The binder covered a largely helical surface of its target, a gene transfer agent family protein from Stappiaceae, where exposed hydrophobic side chains lay beside polar and acidic ones.

The target sequence: MMRPANKTRGEVALKLGTHDLILCAEMARIEQLEEATGGMNLVALIAALQGRKMSTVKAALICLCIEGDAEKAWSAQFPGVTHVIPAAEAVLAALVPGDEPGEADAGAENG

The starting design, an 83-residue minibinder: SPLDEELRRLIREFRRAGPGERRPLFFRIADVASRSPAADQWAYAIFMAAAERMKNPRSARFLRRYAERYRRRYPDRFAELLD

Modelled complex:
């Protein structure tokens, strides 16, 4: 049972198997993520997420999750790592809104 | 350093790029910057440039707030990288 993501606040909905999550890149959560990754700044985090680095994807999923149980969702995946790509894409969408750094998809100009 | 020179070139190119070219350039910048020992200092320049190009004011404000953390934290080292 999942509420709709509030795209105006920059929330991103994500379904991992049977687990429904909502992610949001709030400043305090980004600070927690920097600490959890040993001090990686947002530039390094974005690069690692683009590379699908599993430890970074996991940390980001947990830190940015505002609804649902990200740790349980991550732990439920098996050795095939079926959640890495969709989790990385959702985390990046939360961190870097829109298709371009200069534009956000939701709430930006229509087009 | 060679990484820092490449970053300066890429950031200048990003600031002048059209909409279709900005996103690939940004991810290239992030990749190169992640390898620099001065990644924290470059974060200010990178996210200020990104905020400059954002049409959504909420996104632009978020990126500026994030970038300013690094300017205040490392002001002397930031000046060295931009010279």

Initially, F26, F27 and A30 of binder helix 2 gathered around target I46. From binder helix 3, F47 covered target L42, V43 and I46, while D40 hydrogen-bonded to target N41. Binder helix 4 laid F62 and Y66 against target M27 and I30, and its R69 formed salt bridges with target E31 and E34. All structures and outcomes here were computed, so statements about binding describe predicted interface quality, untested by experiment.

The first candidate carried the binder loop mutation M54H, and predicted affinity decreased. Methionine had only grazed target P97, yet with the more polar histidine the binder could not be placed reliably. So faint a contact explained little, and the starting design remained the baseline.

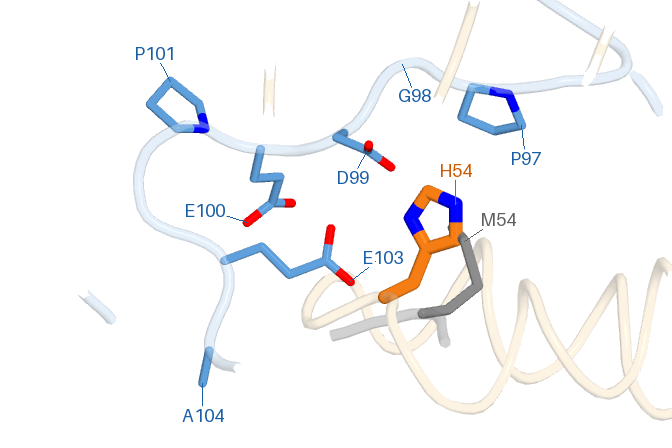
M54H beside target P97, G98 and D99, with the old side chain gray, the new one orange and target residues blue. Throughout, dashed lines are the polar contacts of just the one model drawn; a bond that most other predictions lack is treated as absent in the text.

With R23Q+A33M, both in binder helix 2, predicted affinity decreased sharply. R23 had brushed target G98, and A33 target V43, but the candidate had no dependable pose. Lost charge or added bulk might have been responsible; the pair left that unresolved and was discarded.

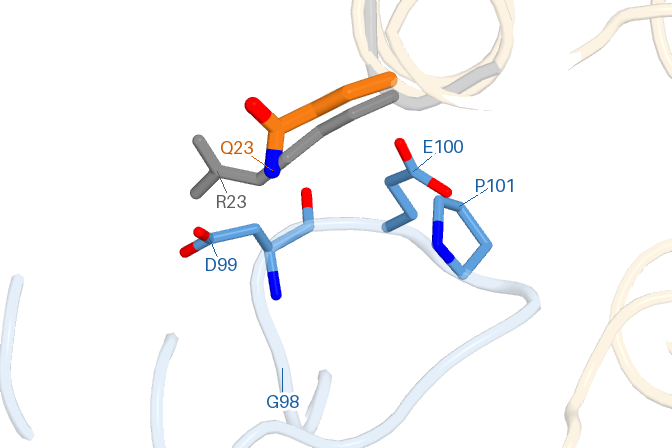
R23Q laid onto the earlier design's pose, near target G98, D99 and E100.

L63M, in binder helix 4, brought a large increase in predicted affinity. Leucine had made no lasting contact, whereas methionine rested against target V96, plausibly because its longer, flexible side chain could reach that hydrophobic group. The pose shifted too: binder K55 gained a backbone hydrogen bond to target D99, binder F62 left target M27 and I30, and binder Y66 lost its bond to the backbone of target L42. This became the baseline.

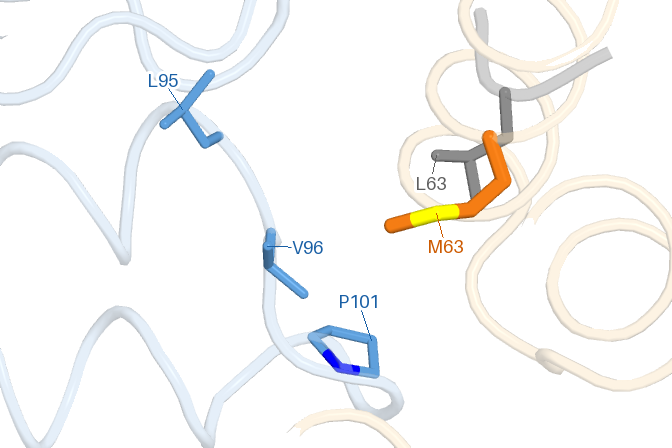
L63M with target L95, V96 and P101.

Predicted affinity increased with K55E in the binder loop, and the mutation was carried forward. Lysine and glutamate made the same backbone hydrogen bond to target D99. The contacts therefore did not explain the gain, nor would simple charge pairing have favored glutamate beside an aspartate.

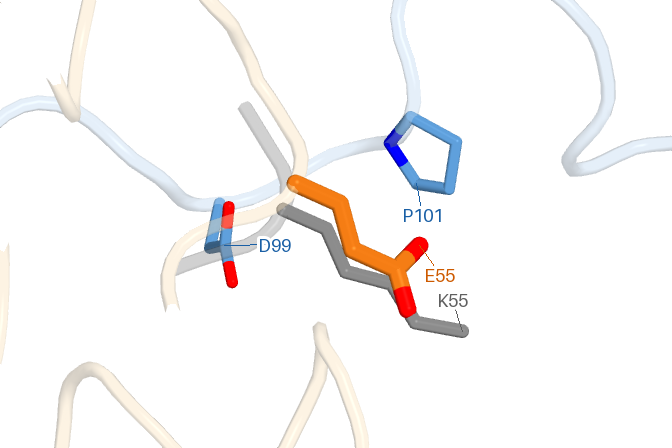
K55E next to target D99 and P101.

The next candidate, F27L in binder helix 2, decreased predicted affinity. Phenylalanine had spanned target I46, Q50, L92 and V96. Leucine kept Q50, adding a backbone hydrogen bond there, and kept V96, but lost I46 and L92. The pose moved, and binder F26 also left target I46. The smaller side chain apparently could not bridge this patch, so F27 stayed.

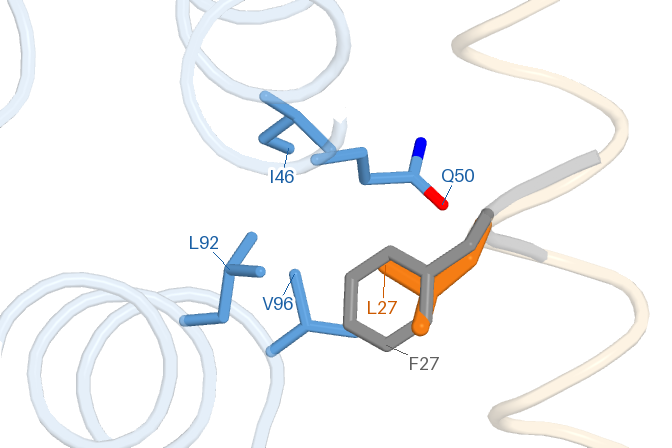
F27L among target I46, Q50, L92 and V96.

A39S, in binder helix 3, left predicted affinity essentially unchanged. Alanine had scarcely reached target N41, while the serine hydroxyl hydrogen-bonded to it, and binder S34 gained contact with target V43. Such a bond may merely replace one with water. The baseline kept alanine.

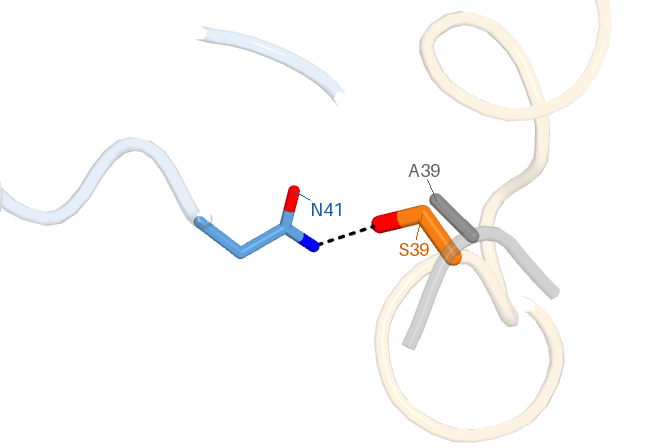
A39S alongside target N41.

For F27D+E55R, predicted affinity decreased steeply. Binder F27 had occupied the patch around target I46 and V96, and loop residue E55 had bonded to target D99, but no credible pose emerged afterward. Burying aspartate among hydrophobic groups was a likely cost, although this rejected pair did not isolate it.

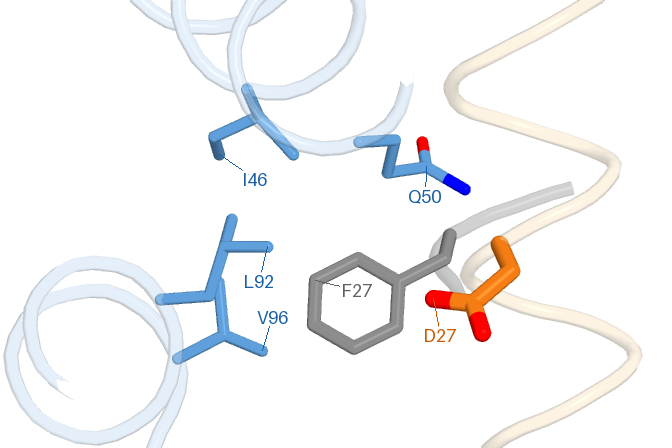
F27D superimposed on the earlier design's pose, with target I46, Q50, L92 and V96.

R53M+E55D+R58Y, running from binder helix 3 through the loop into helix 4, caused a large decrease in predicted affinity. M53 lost arginine's slight contact with target D99, and D55 only brushed D99 where glutamate had made a backbone bond. Y58 leaned on target T8 and R9 instead of bonding to the backbone of target K7. Binder M54 and N56 also released D99, suggesting that a loosened loop outweighed new helix 4 contacts. None was kept.

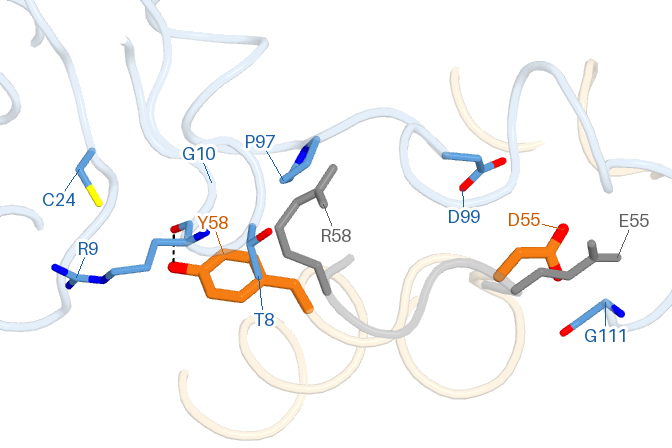
R58Y and E55D near target T8, R9, P97 and D99.

Predicted affinity held about steady with M54F. In the binder loop, phenylalanine lay against target D99 as methionine had, while binder A30 and S34 lost their respective contacts with target I46 and A44. The ring seemed tolerated but found no new partner, and the baseline stood.

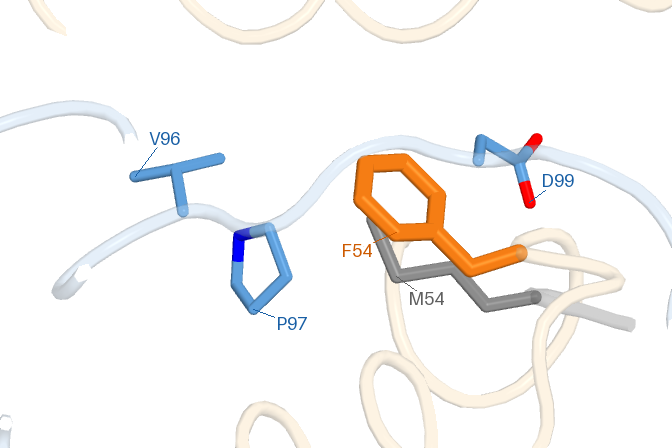
M54F beside target V96, P97 and D99.

A30L+E55R made no appreciable difference to predicted affinity. In binder helix 2, leucine added target V43 to alanine's contact with target I46. In the loop, arginine retained the backbone bond to target D99 and also rested against it. Contacts elsewhere came and went, with binder Y70 losing its bond to target E34. The pair was not adopted, but tolerance of R55 here pointed to F27D as the likelier cause of the earlier decrease.

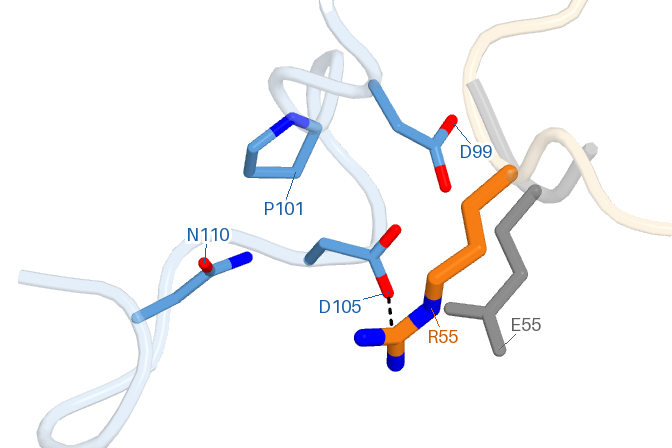
E55R with target D99, P101 and D105.

F47Y+R53I, both in binder helix 3, decreased predicted affinity greatly. F47 had sat on target L42, V43 and I46, and R53 had just reached target D99; their replacements yielded no trustworthy pose. A hydroxyl might suit that oily patch poorly, and branched isoleucine might strain the helix, but neither was tested alone. Both were dropped.

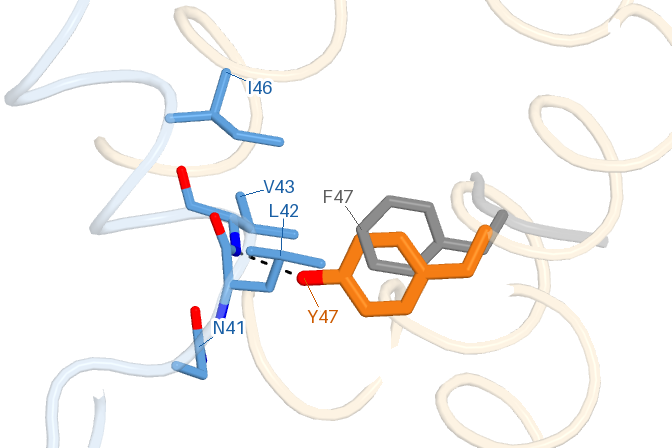
F47Y against target N41, L42, V43 and I46.

The candidate R22K+F27N+R65F showed a sharp decrease in predicted affinity. In binder helix 2, R22 had formed a salt bridge with target D99 and F27 had filled its hydrophobic patch, while R65 in helix 4 had touched target M27. No reliable pose remained, and the baseline was retained. Losing the F27 ring fitted the earlier results, though the other mutations could have contributed.

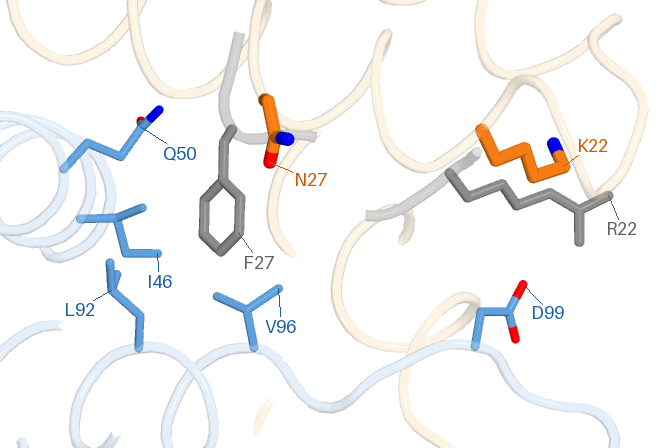
F27N and R22K overlaid on the earlier design's pose, with target I46, Q50, V96 and D99.

With S34A+R58Q+F62L, predicted affinity increased. In binder helix 2, alanine preserved serine's contact with target A44. In helix 4, glutamine gave up arginine's bond to the backbone of target K7 and only skimmed K7 through G10, while leucine replaced phenylalanine against target P97. Smaller side chains may have fitted more comfortably, but the contacts offered no clear explanation. All three entered the baseline.

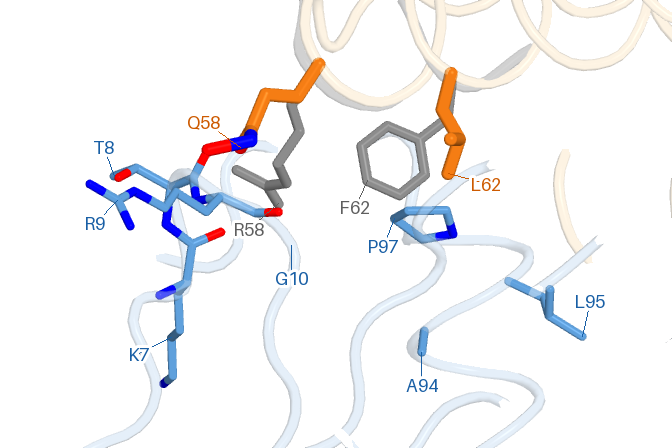
F62L and R58Q near target K7 through G10 and P97.

E21R, in binder helix 2, left predicted affinity roughly where it was. Neither side chain engaged the target steadily, which probably made the charge reversal unimportant, although binder M63 lost contact with target V96. The mutation was set aside.

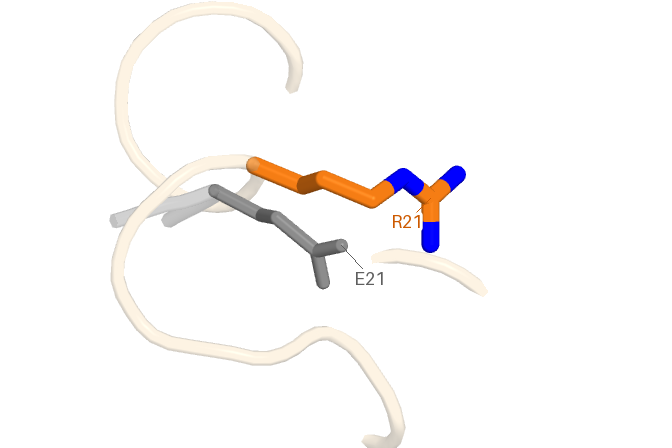
E21R, with no target residue close enough to be drawn.

M54F+S59A increased predicted affinity and became the baseline. In the binder loop, F54 kept methionine's contact with target D99 and added target V96. In helix 4, A59 exchanged serine's bond to the backbone of target G98 for packing against target P97, and binder N56 switched its bond from the backbone of target E100 to that of G98. Better nonpolar fit was a plausible reason. M54F alone had been neutral, but on an older baseline, so neither mutation could take sole credit.

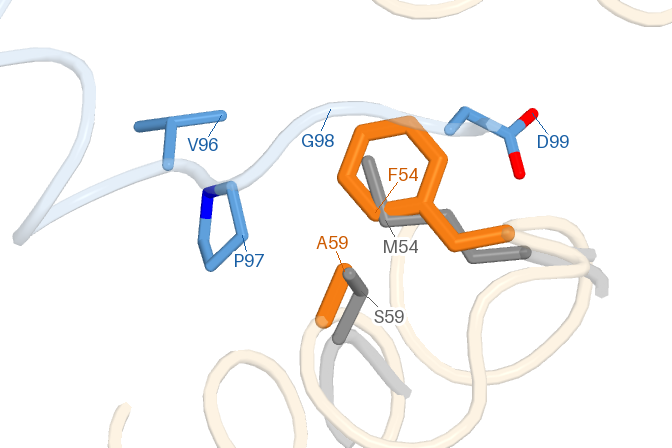
M54F and S59A along target V96, P97, G98 and D99.

When A59F was introduced into binder helix 4, predicted affinity decreased markedly. The ring reached target V96 as well as alanine's partner P97, and binder helix 2 gained contacts. However, binder L62 lost target P97, binder N56 lost its bond to target G98, and binder F47 lost target I46. The bulk seemed to displace its neighbors, and alanine stayed.

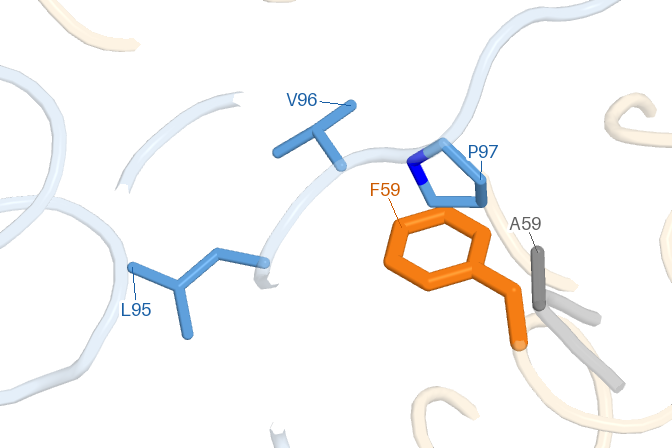
A59F with the old binder laid onto the new pose, beside target L95, V96 and P97.

Tried again on this baseline, A39S produced no real change in predicted affinity. Serine once more turned a glancing contact with target N41 into a hydrogen bond, and binder A30 gained contact with target I46. The extra bond again appeared to bring little, and the mutation was not retained.

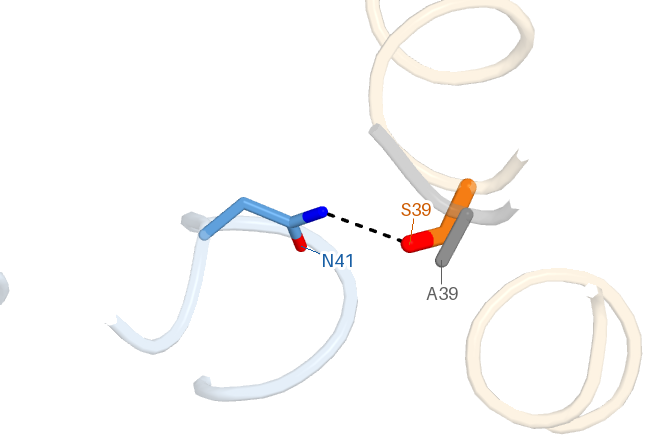
A39S next to target N41.

The best design overall thus carried S34A+M54F+K55E+R58Q+S59A+F62L+L63M, with a confidently modelled interface and a large increase in predicted affinity over the start.

Its sequence: SPLDEELRRLIREFRRAGPGERRPLFFRIADVAARSPAADQWAYAIFMAAAERFENPQAARLMRRYAERYRRRYPDRFAELLD

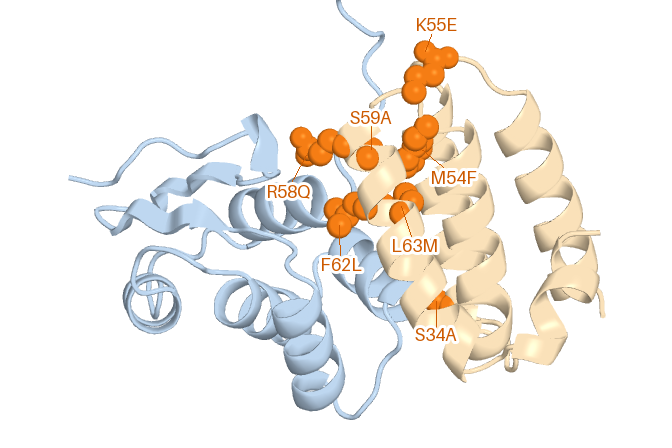
The whole final complex, with the target pale blue, the binder pale orange and side chains that differ from the start as orange spheres.

Taken together, the predictions favored a binder that joined the target's hydrophobic helical patch to its loop from V96 to D99. Aromatic rings carried the center: binder F26 and F27 linked target I46 to V96, and binder F47 covered target L42, V43 and I46. Against the target loop, the favored binder residues were a flexible methionine at 63, the clearest single gain, and a small alanine at 59, accompanied by hydrophobic F54 and L62.

Around that center, the favored design held target D99 through backbone bonds from binder E55 and N56 and a salt bridge from binder R22. Binder Y66 covered target M27, I30, L42 and L95, basic binder R69 and R73 met target E31 and E34, and binder D40 and Y70 supplied hydrogen bonds, although those five positions were never varied.

The predictions argued against shrinking binder F27, placing histidine at 54 or crowding position 59 with a ring. Less certainly, because mutations came together, they disfavored polar groups at binder positions 27 and 47 and loosening the hold on target D99. An extra hydrogen bond to target N41 brought no predicted benefit; what the predictions appeared to favor most was nonpolar side chains sized to fit without displacing their neighbors.